# Shaping a minibinder against an HMA domain-containing protein

An isoleucine near the N-terminus of the target, an HMA domain-containing protein, offered a binder both a branched hydrocarbon side chain to pack against and a backbone available for hydrogen bonding. Other nonpolar residues lay around it, and a group of aspartates formed an acidic part of the site.

Target sequence: MDINIEHILLFKTDIRTEGDKRYIGKIMEEYQIDQWTVDLQDIDCVLRIVSPTLKREEVIKLVAQNGYHCEELI

Starting minibinder, 85 residues: DNNLSKKDIQELGDVIEELRESAEKAGESKRTVKLFKFMRELYGEHAEEIFSSPAELLQIRSELKDAANAGDFDRALQIHSDYMQ

Backbone model:
């Protein structure tokens, strides 16, 4: 289990429903992103990805291309 | 089971929630606030996987409490990072 804060990518999104999360899950699986979740109870609908190599810009593009707002959480 | 008591795990989570609430009130970045939320979930749900002994749990709890009392959120994140390395 990788719990290194430096590998945690956090994004504000509009992934809001269980259906949205399931759809995103298919996208994550397709791109071999296996450590991720969405906090549907968070007002910012935070997408969390744990990866030592994935870049924030890549995630933003991927999520946006699939119909959701995604920006780096600062 | 590493002989971790549920009370000790709960008290660790309470310290981290104090950090999260204080960081939010202090106007810390959203990332910092959400990182404490993540830490609370991680330690609360996975304490037995993370800690080899009660002494390890109690040590990090004490260090995080000192950081919380000082309002030193960067130190709290560093304590977590150092422990996980």
């Amino acid at each position: 289990m990788d719990i290194n804060i430096e590998h945690i990518l956090l994004f504000k999104t509009d992934i809001r429903t269980e259906g949205d999360k399931r759809y995103i899950g298919k996208i994550m699986e397709e791109y071999q992103i296996d450590q991720w979740t969405v906090d549907l109870q968070d007002i910012d609908c935070v997408l969390r990805i744990v990866s030592p190599t994935l870049k924030r810009e890549e995630v933003i593009k991927l999520v946006a291309q699939n119909g959701y707002h995604c920006e780096e959480l600062i | 089971d590493n002989n971790l008591s549920k009370k000790d795990i709960q008290e660790l989570g309470d310290v981290i929630e104090e950090l999260r609430e204080s960081a939010e009130k202090a106007g810390e970045s959203k990332r910092t606030v959400k990182l404490f939320k993540f830490m609370r979930e991680l330690y609360g749900e996975h304490a037995e996987e993370i800690f080899s002994s009660p002494a390890e749990l109690l040590q990090i709890r004490s260090e995080l409490k000192d950081a919380a009392n000082a309002g030193d959120f960067d130190r709290a994140l560093q304590i977590h990072s150092d422990y996980m390395q």

That isoleucine was the target's Ile5, which the binder approached with helices 2 and 4. Helix 2 also presented lysines to the target's Asp39, Asp42 and Asp44. All structures and outcomes here were computed rather than measured, so experiments might show different effects on binding. Each mutant was made from the running best, initially the starting design, and compared with it.

## 1. Lys30Phe + Ser81Val

The binder's Lys30, in helix 2, formed a salt bridge with target Asp44, packed against Leu73 and shared a backbone hydrogen bond with Ile74, all near the like-charged Lys12. Binder Ser81, in helix 4, only grazed target Ile5.

The mutant scored far below the starting design and could not be placed reliably on the target. Loss of the salt bridge may have contributed, but the effects of the two changes could not be separated.

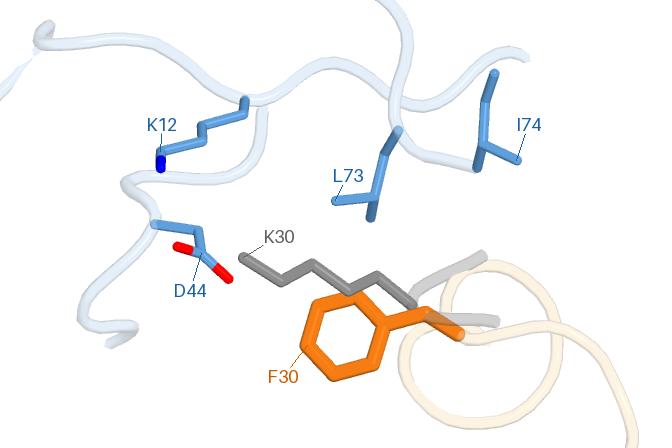
Lys30Phe is shown with the old side chain in gray, the new one in orange, and target Lys12, Asp44, Leu73 and Ile74 in blue. The close-ups each come from a single predicted structure, whose polar contacts are dashed; the discussion ignores those that don't recur across predictions.

## 2. Lys30Tyr

The same lysine, partner to target Asp44, was changed alone to tyrosine. The result was inferior by the score, and the starting design remained the running best.

No dependable binding arrangement emerged. Tyrosine can donate a hydrogen bond but has no positive charge, which probably made it a poorer neighbour for the aspartate.

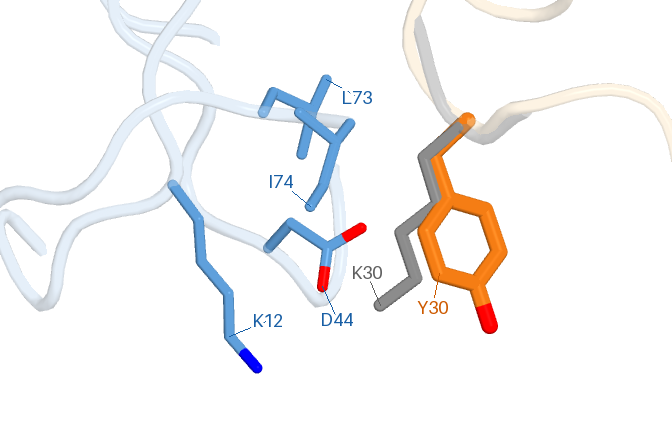
Lys30Tyr is shown beside target Lys12, Asp44, Leu73 and Ile74.

## 3. Met39Leu + Met84Leu

Binder Met39, in helix 2, had no consistent contact with the target, while Met84, in the terminal loop, rested on target Ile3. With leucine at both positions the modelled interaction got stronger, and this mutant became the running best.

Leu39 packed against target Ile5, whereas Leu84 only brushed Met1, Asp2 and Ile3. The added nonpolar contact at Ile5 was a plausible source of the gain, although neither change was tested alone.

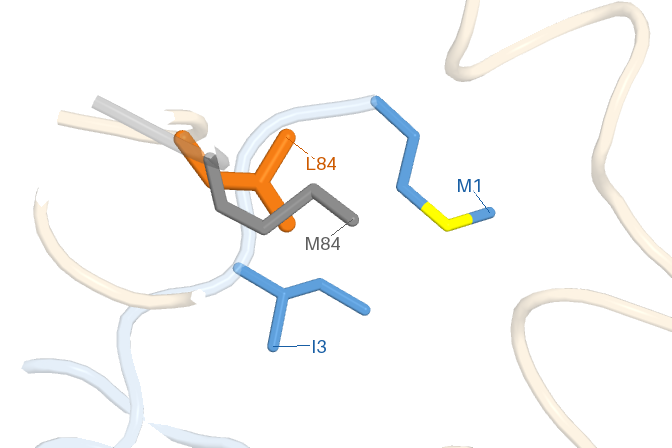
Met84Leu is shown with target Met1 and Ile3.

## 4. Lys34Phe

Lys34, in binder helix 2, made salt bridges with target Asp42 and Asp44 and lay against Val46 and Leu73. The phenylalanine mutant scored about level with the running best and was not kept.

The ring packed against target Leu10, Asp39, Asp42 and Val46. Binder Lys30 picked up a salt bridge to Asp42, while binder Arg31 lost its hydrogen bonds to the target backbone. The new contacts seemed roughly to offset the lost ones.

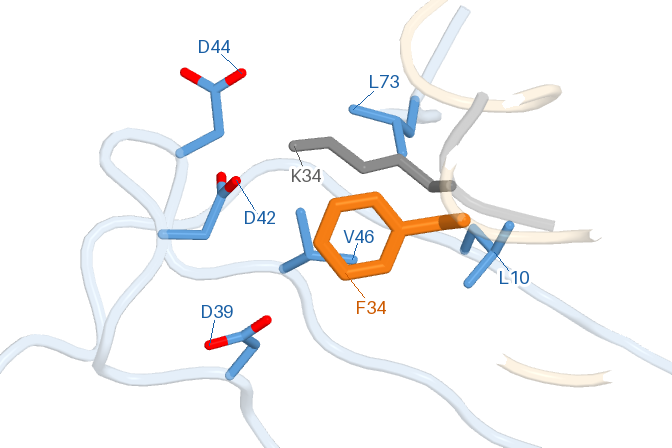
Lys34Phe is shown among target Leu10, Asp39, Asp42, Asp44, Val46 and Leu73.

## 5. Leu39Lys

Lysine replaced the helix 2 leucine that lay against target Ile5. The modelled interaction got much weaker, and the leucine stayed.

The prediction gave no trustworthy placement for this binder. Burying a charge means stripping away its water, and an isoleucine offers no opposite charge in return, which likely explained the penalty.

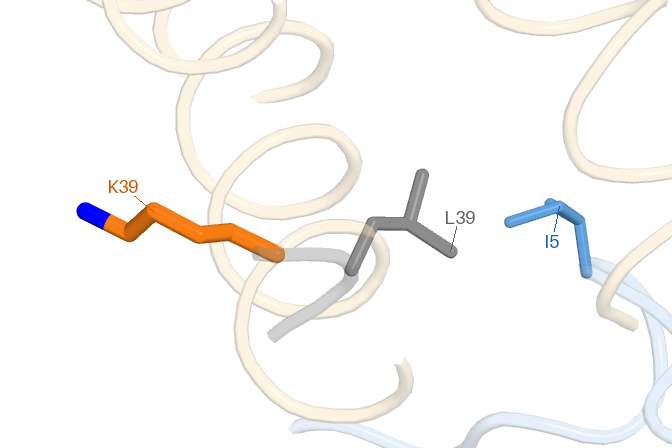
Leu39Lys is shown near target Ile5, with the mutant laid onto the earlier design's pose.

## 6. Leu42Phe

Binder Leu42, further along helix 2, touched target Met1 and Ile3. Phenylalanine left the score essentially unchanged, so the running best stood.

The ring met the same two residues. This position apparently accepted either nonpolar side chain, with no reward for extra bulk.

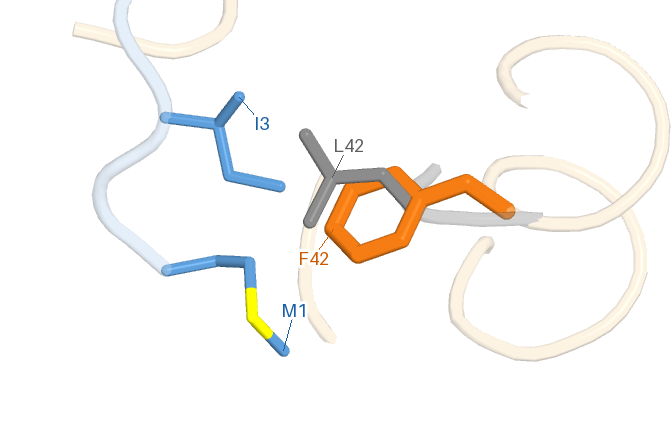
Leu42Phe is shown beside target Met1 and Ile3.

## 7. Ile50Met

Ile50, at the end of binder helix 2, had no regular partner on the target. The methionine mutant scored about the same as the running best and was not carried forward.

Methionine found no lasting contact either, consistent with a mild exchange of nonpolar residues at the margin of the interface.

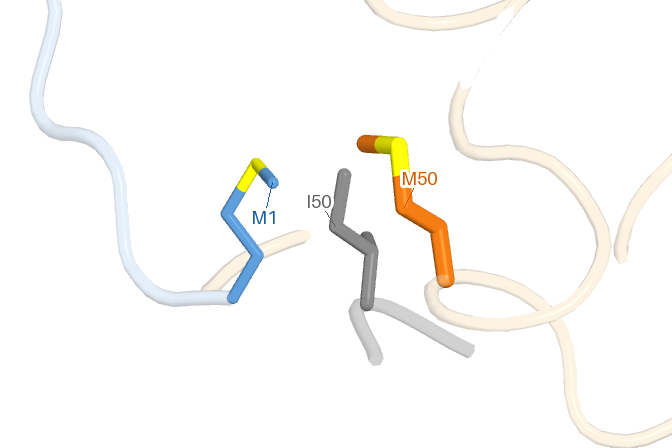
Ile50Met is shown with target Met1.

## 8. Leu39Arg

Binder Leu39, the packing partner of target Ile5, was changed to arginine. By the score this mutant was far inferior, and it was discarded.

Its position on the target was uncertain. Together with the lysine result, this suggested that a long, positively charged side chain did not suit these nonpolar surroundings.

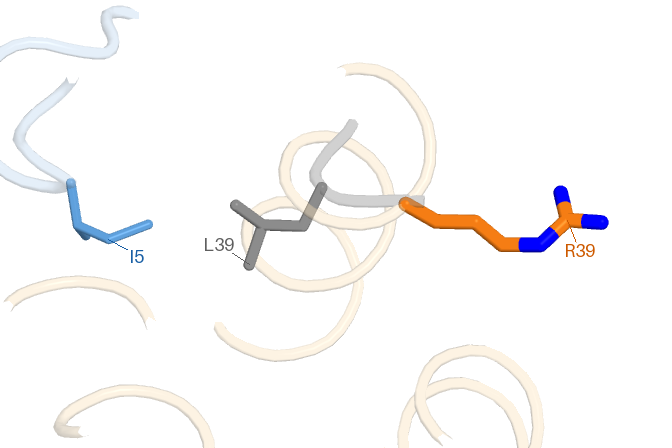
Leu39Arg is shown near target Ile5, superimposed on the earlier design's pose.

## 9. Leu39Val + Ile50Pro

Both changes fell in binder helix 2, where Leu39 contacted target Ile5 and Ile50 had no persistent target contact. The pair scored below the running best and was dropped.

The shorter Val39 scarcely reached Ile5, and binder His80 lost its packing there, although binder Ser81 gained a hydrogen bond to the Ile5 backbone. Pro50 found no steady partner. Reduced packing may have been responsible, but proline could also have disturbed the end of the helix.

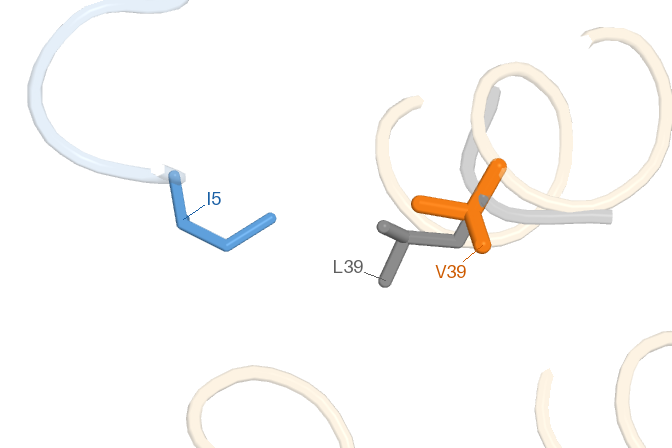
Leu39Val is shown with target Ile5.

## 10. Arg31Ile

Arg31, in binder helix 2, hydrogen-bonded to the backbone of target Ile5 and Ile8, despite lying near the positive charge of target Arg56. With isoleucine the modelled interaction became far weaker, and arginine was retained.

No reliable complex was predicted. An isoleucine side chain cannot donate hydrogen bonds, so the arginine's bonds were probably worth more than any relief from charge repulsion.

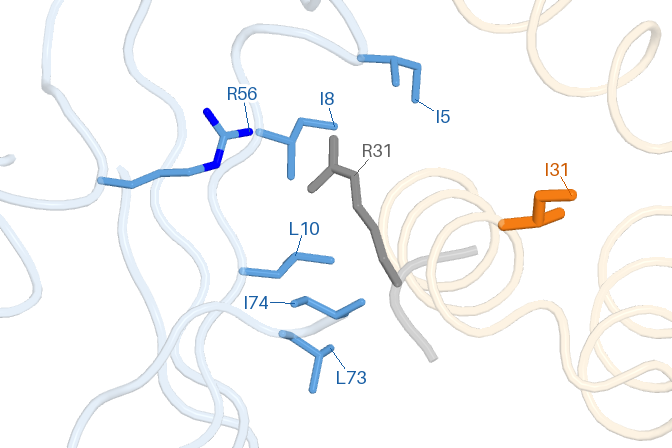
Arg31Ile is laid onto the earlier design's pose, with target Ile5, Ile8, Leu10, Arg56, Leu73 and Ile74 drawn.

## 11. Ser81Asn

In the running best, Ser81 of helix 4 made only glancing contact with target Asn4 and Ile5. The asparagine mutant was superior by the score and became the new running best.

Asn81 packed against both residues and hydrogen-bonded to the Ile5 backbone. Binder Leu77 also gained packing on Ile5, and binder His80 a hydrogen bond to the backbone of target Ile3. The longer amide side chain seemed to span a gap that serine left open, helping helix 4 settle against the target.

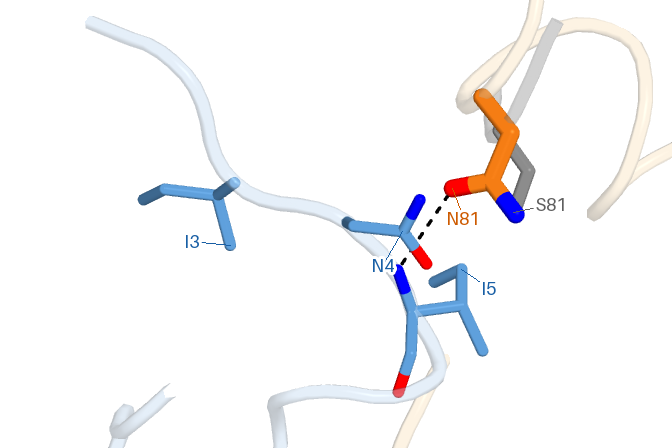
Ser81Asn is shown beside target Ile3, Asn4 and Ile5.

## 12. Leu77Pro + Asn81Lys

In binder helix 4, Leu77 leaned on target Ile5, while Asn81 touched Asn4 and Ile5 and bonded to the latter's backbone. This mutant scored far below the running best, and neither change was kept.

Lys81 formed a salt bridge with target Glu6 but lacked the backbone bond, and Pro77 hardly met Ile5. Binder Arg31 also lost its bond to Ile5. Proline tends to disrupt helices, so either change could have outweighed the new charge pair.

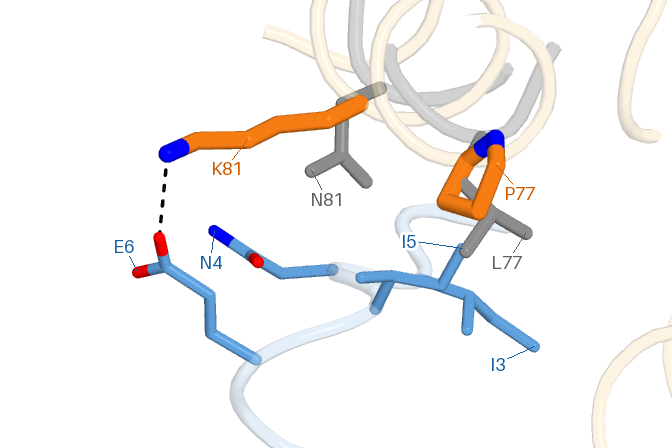
Leu77Pro + Asn81Lys is shown with target Ile3, Asn4, Ile5 and Glu6.

## 13. Phe51Leu

Binder Phe51 sat in the loop after helix 2, without any sustained target contact. The modelled interaction got stronger with leucine, and the mutant took over as the running best.

Leu51 had no steady contact either, but its neighbours gained some: binder Glu49 formed a backbone-to-backbone hydrogen bond with target Met1, and binder Ile50 packed against that methionine. Binder Leu84 reached target Asn4, while Leu42 lost touch with target Ile3. The effect appeared indirect, perhaps because a smaller side chain let the end of helix 2 adjust to the target's N-terminus.

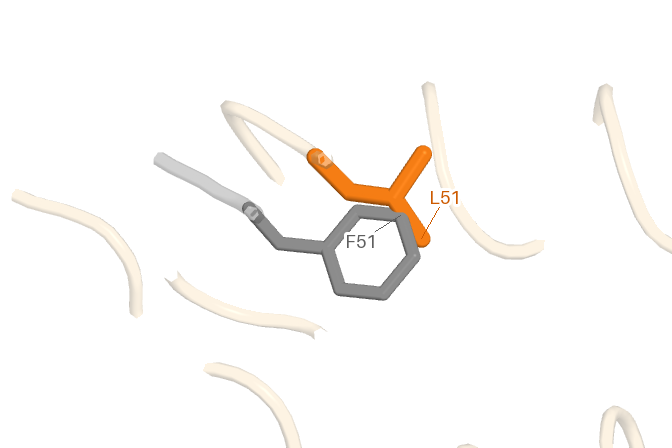
Phe51Leu is shown with no target residue close enough to be drawn.

## 14. Thr32Ile + Leu39Met

In binder helix 2, Thr32 had no stable target contact, and Leu39 rested against target Ile5. The combination proved inferior by the score and was set aside.

Met39 still packed on Ile5, and Ile32 gained no partner. However, binder Arg31 lost its bond to the Ile5 backbone, and binder Lys34 its salt bridge to target Asp44. Either change might have shifted the helix enough to loosen these polar contacts.

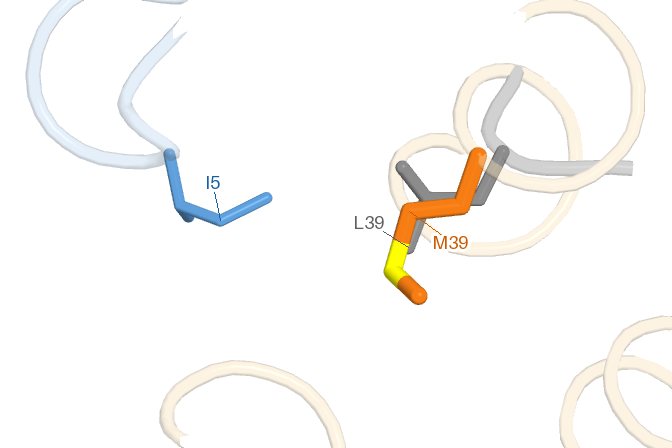
Leu39Met is shown beside target Ile5.

## 15. Asn81Leu

Binder Asn81 by now hydrogen-bonded to target Asn4 and Glu6 as well as the Ile5 backbone. Leucine made the modelled interaction much weaker, leaving the running best in place.

Leu81 merely skimmed Asn4, and binder Leu39 and Phe38 lost their packing on target Ile5 and Ile3, respectively. Because leucine roughly resembles asparagine in shape, the comparison pointed to the amide's hydrogen bonds as the important feature.

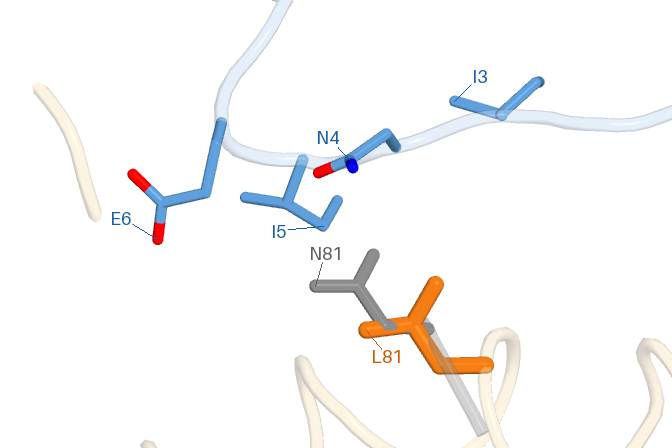
Asn81Leu is shown with target Ile3, Asn4, Ile5 and Glu6.

## 16. Asp14Asn + Arg31Phe

Asp14, in binder helix 1, made no regular contact with the target, whereas Arg31 bonded to the backbone of target Ile5 and Ile8. The mutant scored far below the running best and was not adopted.

Phe31 packed against target Leu10 and Leu73 instead, and Asn14 remained without a partner. Loss of the backbone bonds was the likelier cause, in keeping with Arg31Ile, though a contribution from Asp14Asn could not be excluded.

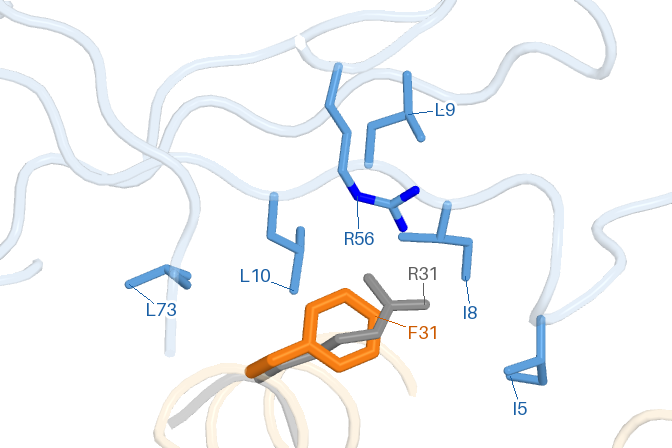
Arg31Phe is shown among target Ile5, Ile8, Leu9, Leu10, Arg56 and Leu73.

## 17. Asn81Ser

This change returned binder position 81 to serine, replacing the amide that bonded to target Asn4, Ile5 and Glu6. The mutant was far inferior by the score, so asparagine stayed.

Ser81 only grazed Ile5. Binder Leu77 lost its packing on Ile5 and His80 its bond to target Ile3, the same contacts that had appeared with Ser81Asn. Polarity alone seemed insufficient without the reach of asparagine.

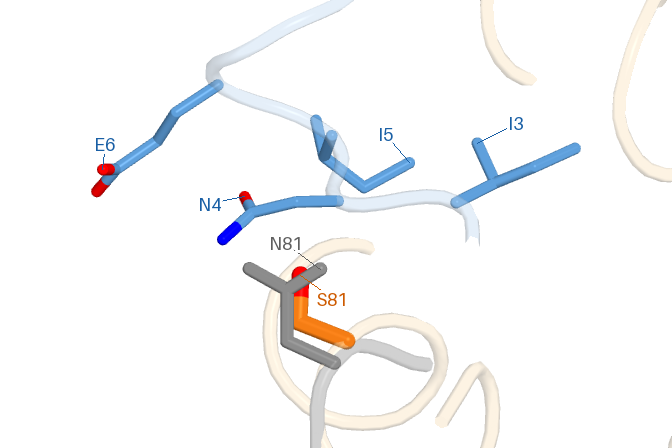
Asn81Ser is shown beside target Ile3, Asn4, Ile5 and Glu6.

## 18. Lys30Arg

Arginine replaced the binder lysine that paired with target Asp44 and contacted Leu73 and Ile74. The mutant scored below the running best and was not kept.

Arg30 preserved the Leu73 packing and the Ile74 backbone bond and remained near target Lys12, but the salt bridge disappeared. Some distant contacts went too, including binder Glu49's bond to target Met1. The bulkier charged group probably fitted less well beside Asp44.

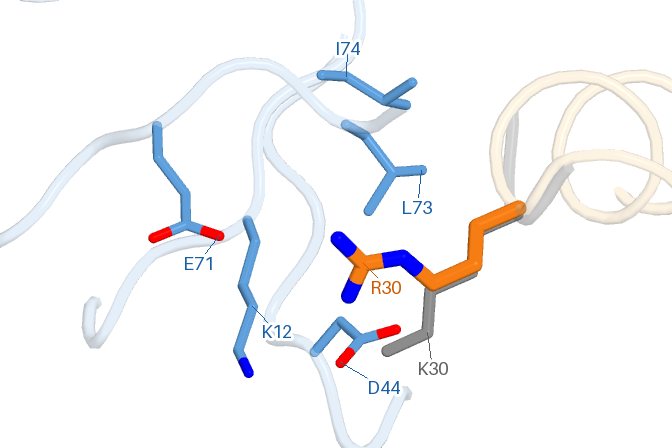
Lys30Arg is shown with target Lys12, Asp44, Glu71, Leu73 and Ile74.

## The resulting design

The overall best was mutant 13, which carried Met39Leu + Phe51Leu + Ser81Asn + Met84Leu. It scored far above the starting design, and its interface was predicted with confidence.

Final sequence: DNNLSKKDIQELGDVIEELRESAEKAGESKRTVKLFKFLRELYGEHAEEILSSPAELLQIRSELKDAANAGDFDRALQIHNDYLQ

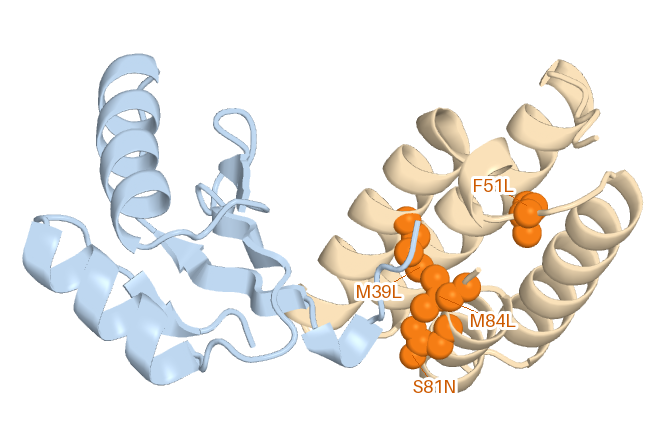
The whole final complex is shown with the target in pale blue, the binder in pale orange, and the side chains that differ from the start as orange spheres.

## What this target wants from a binder

The predictions favored nonpolar packing around the target's N-terminal segment, combined with hydrogen bonds to its backbone. Binder Leu39, Leu77 and His80 surrounded target Ile5, while binder Leu35 and Phe38 between them covered target Ile3, Ile8 and Leu10. Arginine at binder position 31 and asparagine at 81 supplied bonds to the backbone, and every mutant that replaced either scored far lower.

At the acidic patch, the favored design used binder Lys30, Lys34 and Lys37. Position 30 preferred lysine even over arginine, whereas 34 tolerated phenylalanine. Near target Met1, binder position 42 accepted leucine or phenylalanine, and leucine was preferred to phenylalanine at 51, apparently through its effect on neighbouring residues.

The predictions argued against positive charge at binder position 39, aromatic rings at 30, and hydrophobic replacements at 31 or 81. Helical prolines appeared only in lower-scoring pairs of changes, so their own cost remained uncertain. Above all, the predictions favored keeping the hydrogen bonds to the backbone around target Ile5 while fitting nonpolar side chains against it.